# Designing a minibinder against a Penicillium RNase III domain-containing protein

The target was an RNase III domain-containing protein from Penicillium.

Target sequence: MEELQDRLGYHFNSTPLLEEALHPAGTRPLQGNKRLALVGDSVLSTSLLDEWYDTEDGDHILRKNACNKHLSCKGEACELDDFITGQPAQKGEITNGTRATTVEAILGAVWIDSGKNIHAVDRVKANLGIDR

Starting binder: QTLDEVFERLIGTEFGQIARVLRRIVRKIGLTEDEQRELAALLQDWLDAIQRGDPEETADAHDEVIRQIMEYARRRRQ

Co-folded model of the target and the binder:
Amino acid sequence: MEELQDRLGYHFNSTPLLEEALHPAGTRPLQGNKRLALVGDSVLSTSLLDEWYDTEDGDHILRKNACNKHLSCKGEACELDDFITGQPAQKGEITNGTRATTVEAILGAVWIDSGKNIHAVDRVKANLGIDR
Amino acid sequence: QTLDEVFERLIGTEFGQIARVLRRIVRKIGLTEDEQRELAALLQDWLDAIQRGDPEETADAHDEVIRQIMEYARRRRQ
């Protein structure tokens, strides 16, 4: 947990919030990190728009950097799979969708835990490499 | 309702900080009167979804707002 927070560049005030973000839907609880991921999607899209809206690449960047493939790639590079909880009795297959949703949930958790601080989210976004 | 009025209502919700960022961006782009009416309608849809309390509806409405603002920005680059 501390190692993950060091990589993210954010240390949670509410550790249970990070634990919730790391628990995919489809297990107990069935909803898992889905609500956090919806928040994170909104915050990520807003942050990308704010950074790129006035550039020739803005539309492409928003589509690329918010897509499941890109988010999954960045989550894999950050070794998120080691922290994702859920179906430990199954094979360790983490799908692109699950990994992408977890990245979004982490951003949502940072947003909430930080008191809706977009700069904290931007720092985590940069440390994950999402904006590149 | 005017664009500014819908933004103020959104700023009063739990999404207020996101709405403030979007208002800043929209002000920098500079919308025509027709564009303001288009965006106000989408912002109203977002506000309505927030008030109904449906997370997926809220996310979908927010996505539509983002897409439309990006389209306005793209028009200025042409």

All structures and outcomes here were predicted by a model, and none was tested experimentally.

## Candidate 1: I25H

I25H was predicted to impair binding severely. On the binder's second helix, I25 had packed against the target's L49, D50 and Y53. With histidine there, the model could not place the binder reliably. A polar ring was probably a poor substitute for an aliphatic side chain beside leucine and tyrosine.

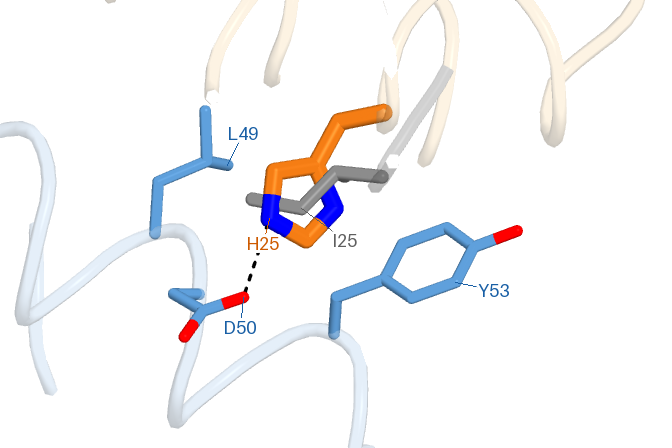
I25H beside target residues L49, D50 and Y53, with the old side chain gray, the new one orange and the target's residues blue. The close-ups each come from a single predicted structure, whose polar contacts are dashed; the text follows the consensus of the predictions, so the two can differ.

## Candidate 2: I25A

The predicted effect of I25A was strongly negative. Again no dependable complex emerged. Alanine is nonpolar but presumably too short to fill the space against the target's L49 and Y53. Together with histidine, it suggested that this position needed both bulk and hydrophobicity.

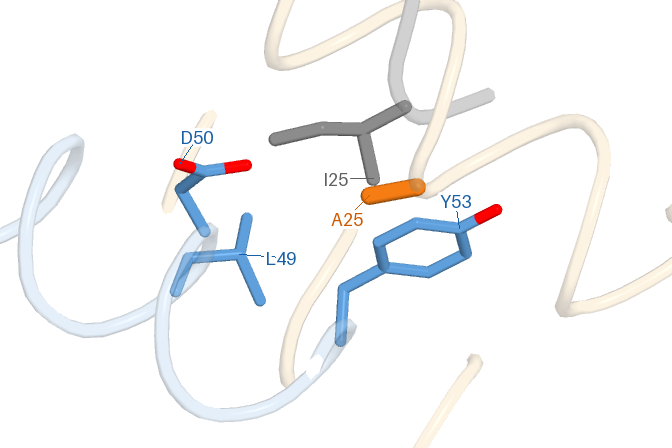
I25A with target residues L49, D50 and Y53.

## Candidate 3: V21I

V21I was predicted to improve binding and became the baseline. One turn before I25, isoleucine touched the same target residues as valine had, T46 and D50, while the binder's R77 lost its packing on target E56. The extra carbon may have filled the space more snugly, though no new contact accounted for the gain.

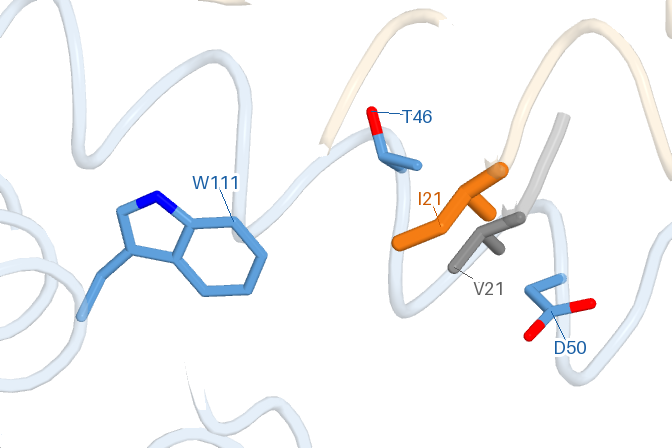
V21I with target residues T46, D50 and W111.

## Candidate 4: T58F

T58F left predicted binding essentially unchanged and was not kept. Threonine, on the binder's fourth helix, had no consistent partner, whereas phenylalanine reached the target's S42. A small polar serine probably offered the ring little hydrophobic surface to bury.

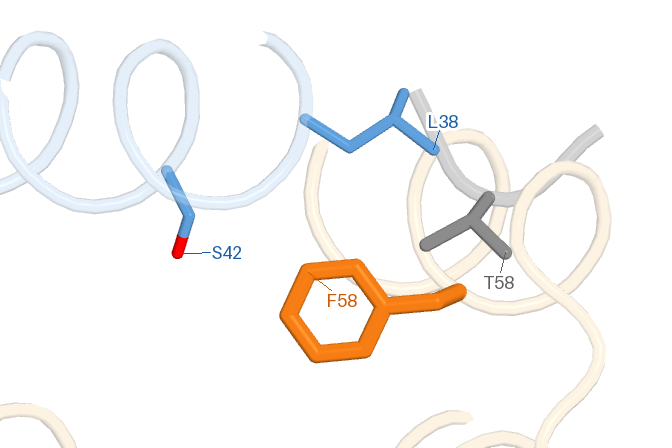
T58F with target residues L38 and S42.

## Candidate 5: I66L

With I66L, the binder was predicted to bind much worse. On the fourth helix, isoleucine had rested on the target's S45 and L49, but leucine kept only S45. The binder's M70 also lost target G58 and D59, and new contacts from its E14 and Q17 to target K116 and I118 did not compensate. Leucine branches one carbon farther from the backbone, so shape was the likely problem.

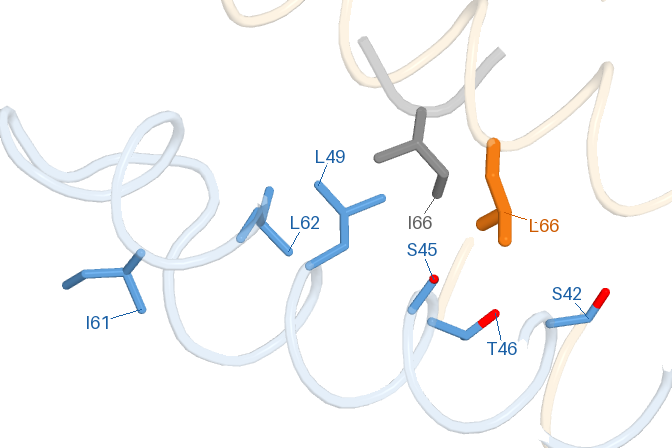
I66L with target residues including S45, L49 and L62.

## Candidate 6: R74Y

R74Y made binding far less likely, by the model. Late in the fourth helix, R74 had formed a salt bridge with the target's D59, whereas tyrosine only grazed target W52. The binder's A73 picked up W52, but its I25 lost Y53 and its M70 lost G58 and D59. Removing the positive charge probably loosened this end of the interface.

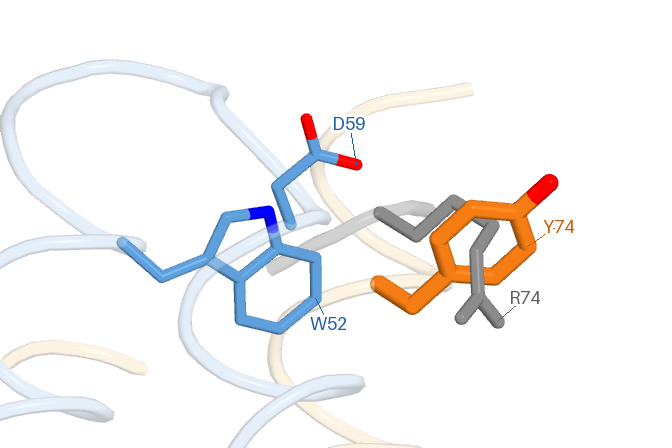
R74Y with target residues W52 and D59.

## Candidate 7: I21E

I21E was predicted to impair binding sharply. Isoleucine had lain against the target's T46 and D50, and with glutamate the model found no trustworthy arrangement. A carboxylate here would likely be partly buried and repelled by D50, costs that neither valine nor isoleucine had to pay.

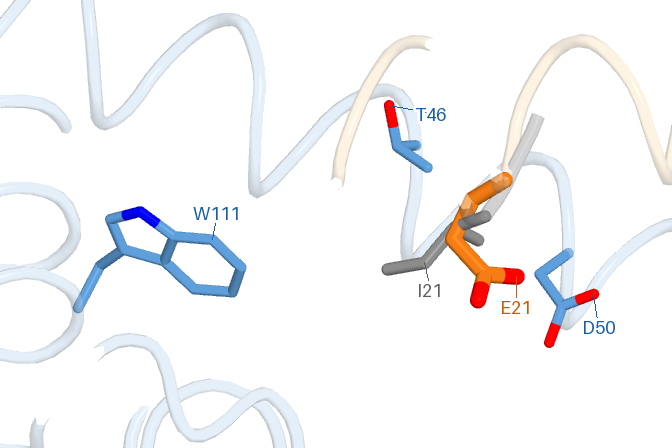
I21E with target residues T46, D50 and W111.

## Candidate 8: H62D

For H62D, the predicted effect was negative and large. The histidine, midway along the fourth helix, had packed on the target's S42, and the aspartate version could not be positioned with any certainty. The swap removed a ring and added negative charge where the binder's D63 already lay near target D41. Either could have contributed.

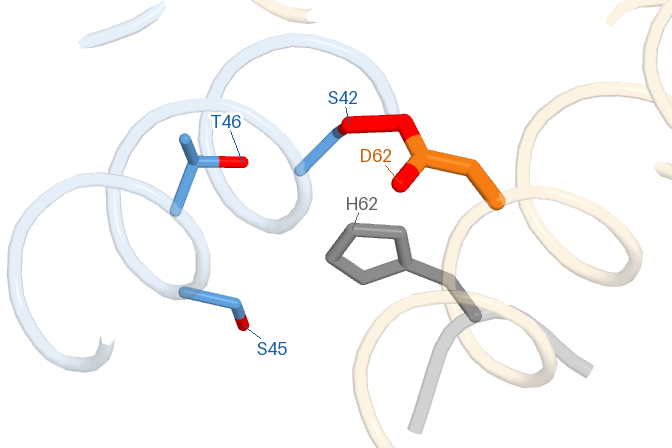
H62D with target residues S42, S45 and T46.

## Candidate 9: M70H

M70H was predicted to bind better, and it became the baseline. Methionine had packed on the target's L49, G58, D59 and L62. Histidine gave up G58, kept the others and added a hydrogen bond to D59. Nearby, the binder's R74 gained packing on D59, while its R77 formed a salt bridge with D59 and regained target E56. The ring seemed to suit a site with leucines on one side and a carboxylate on the other.

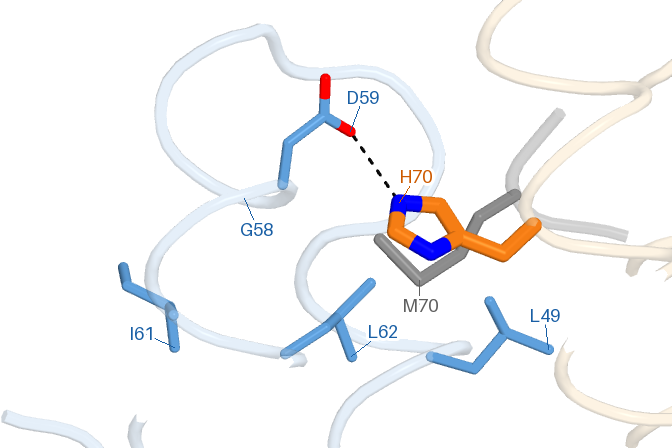
M70H with target residues including L49, D59 and L62.

## Candidate 10: P55L+A59S+I66V

The model predicted improved binding for P55L+A59S+I66V, and all three fourth-helix swaps were carried forward. L55 packed against the target's R35 and L38, which proline had only brushed. S59 touched target L38, as alanine had. V66 lay on target L49, whereas isoleucine in the preceding baseline had contacted only S45. Better nonpolar packing was a plausible cause, but this candidate could not separate the three contributions.

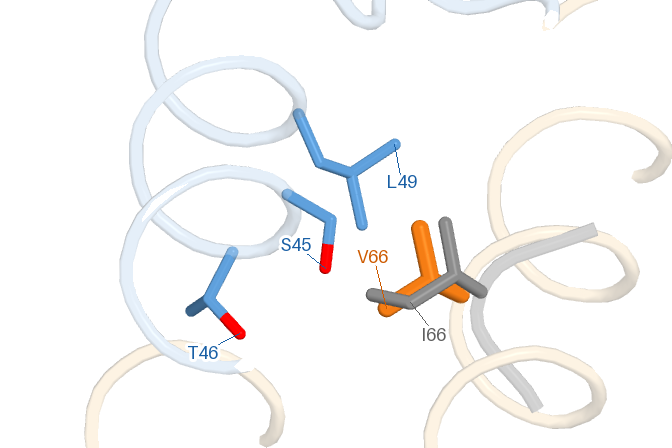
I66V with target residues S45, T46 and L49.

## Candidate 11: K28Y+H62Y+H70Q

K28Y+H62Y+H70Q was predicted to bind far worse. In the baseline, the binder's K28 had skimmed target Y53, its H62 had hydrogen-bonded to S42 and T46, and its H70 had packed on L49 and L62 while hydrogen-bonding to D59. The swaps left no credible model of the complex. Tyrosine may have been too large at 62, or glutamine a poor stand-in for the ring at 70, but no single swap could be blamed.

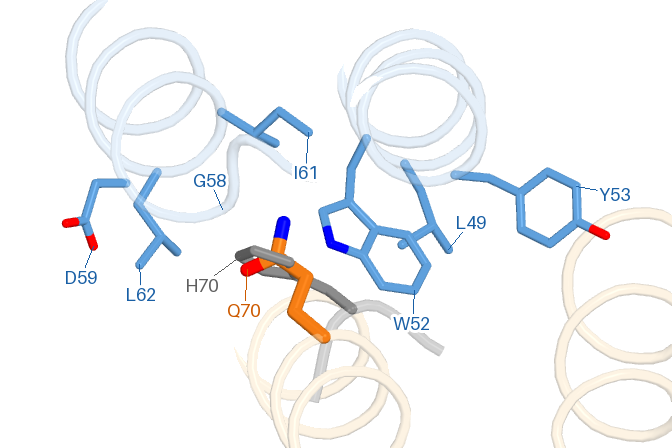
H70Q with target residues including L49, D59 and L62.

## Candidate 12: A73Q

By the model, A73Q was much less likely to bind. The alanine, on the fourth helix, had sat against the target's Y53, and with glutamine the binder's placement became uncertain. The helix probably passed too close to the tyrosine to admit a longer, polar side chain.

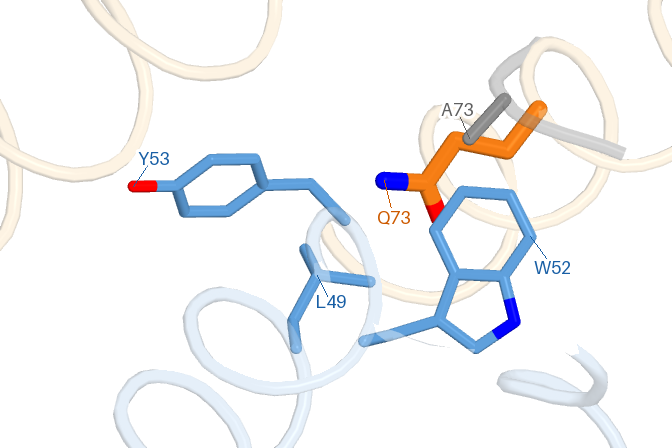
A73Q with target residues L49, W52 and Y53.

## Candidate 13: R24Q

The predicted effect of R24Q was neutral, so the baseline stood. R24, on the second helix, had made a salt bridge with the target's D50, while glutamine found no lasting partner. The bridge appeared dispensable, perhaps because water competes well for charges at the edge of an interface.

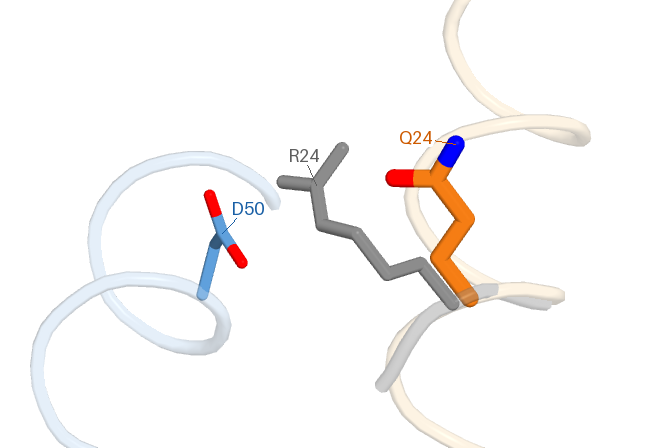
R24Q with target residue D50.

## Candidate 14: V66N

V66N was predicted to impair binding. Asparagine kept valine's contact with the target's L49 and added hydrogen bonds to T46 and the backbone of S42. Elsewhere, the binder's Q17, E56 and R77 lost packing on target W111, K34 and D54, respectively. The new bonds may not have repaid the cost of burying an amide. Taken with I66L, this pointed to a preference for nonpolar, beta-branched side chains.

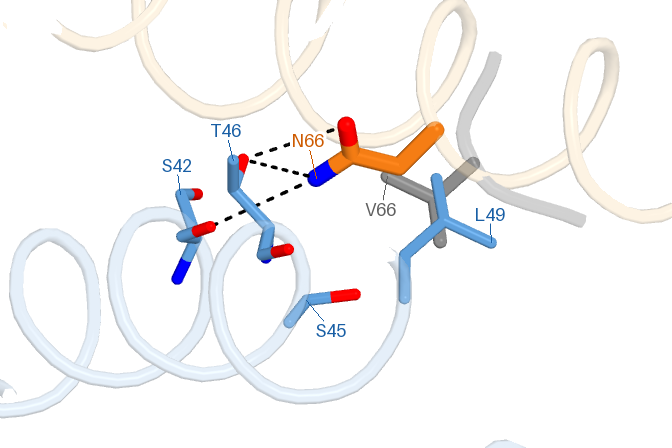
V66N with target residues S42, S45, T46 and L49.

## Candidate 15: I18L

I18L had a positive predicted effect and was adopted as the baseline. Early in the second helix, isoleucine had packed on the target's V43, T46 and W111. Leucine kept all three and reached S42 as well, although the binder's R77 lost target D54. The more distant branch point, unfavorable at 66, seemed to fit this largely nonpolar patch better.

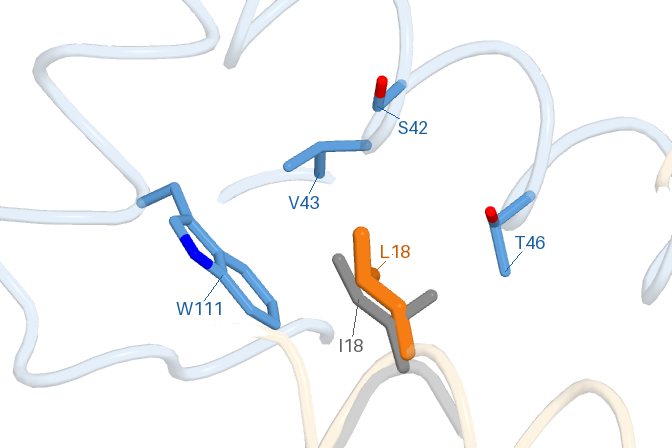
I18L with target residues S42, V43, T46 and W111.

## Candidate 16: L55P

L55P made no appreciable difference to predicted binding, and leucine was retained. Leucine had packed on the target's R35 and L38, while proline made only glancing contact with L38. That packing apparently mattered little here, hinting that the gain in candidate 10 owed more to A59S, I66V or both.

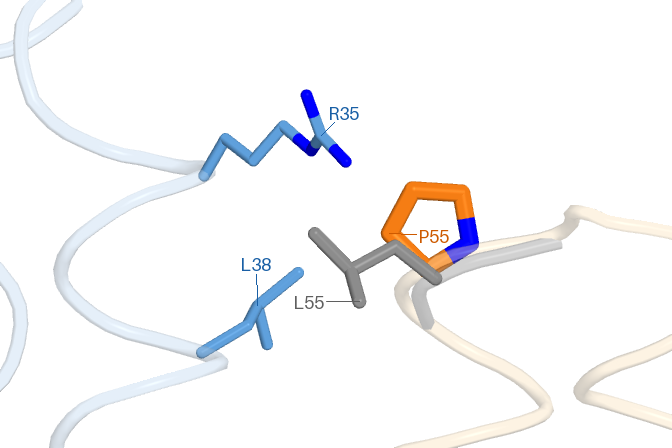
L55P with target residues R35 and L38.

## What the predictions favor for this target

The best design was candidate 15, carrying I18L+V21I+P55L+A59S+I66V+M70H. It was predicted to bind far better than the starting binder, and its interface was modelled with confidence.

Final binder: QTLDEVFERLIGTEFGQLARILRRIVRKIGLTEDEQRELAALLQDWLDAIQRGDLEETSDAHDEVVRQIHEYARRRRQ

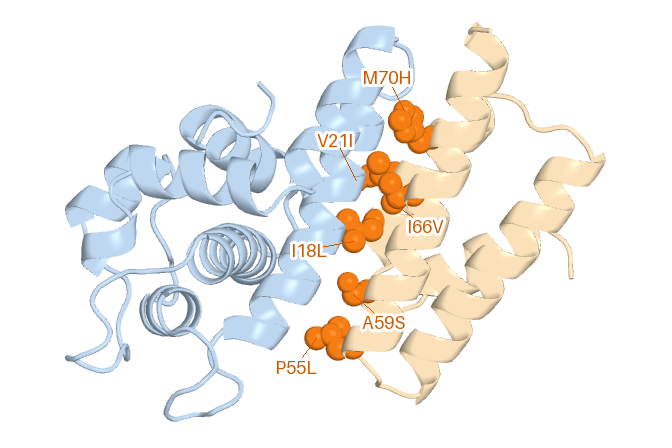
The whole final complex, with the target pale blue, the binder pale orange and the side chains that differ from the start as orange spheres.

The predictions favored two binder helices laying well-fitted nonpolar side chains along the target surface from S42 to Y53. On the second helix, that meant leucine at 18 against target V43 and W111, isoleucine at 21 against T46, and isoleucine at 25 against L49 and Y53. On the fourth, it meant valine or isoleucine at 66 near target L49, and a small alanine at 73 against Y53.

Polar groups were favored at particular sites. Binder H62 met the target's S42 and T46 hydroxyls, while binder H70, R74 and R77 gathered around target D59, offering a hydrogen bond and positive charge. Binder positions 24, 55 and 58 tolerated the swaps tried.

The model argued against acidic residues at binder positions 21 and 62, histidine or alanine at 25, leucine or asparagine at 66, glutamine at 73, and trading R74 for tyrosine. Extra contacts alone, as with F58 and N66, did not improve predicted binding.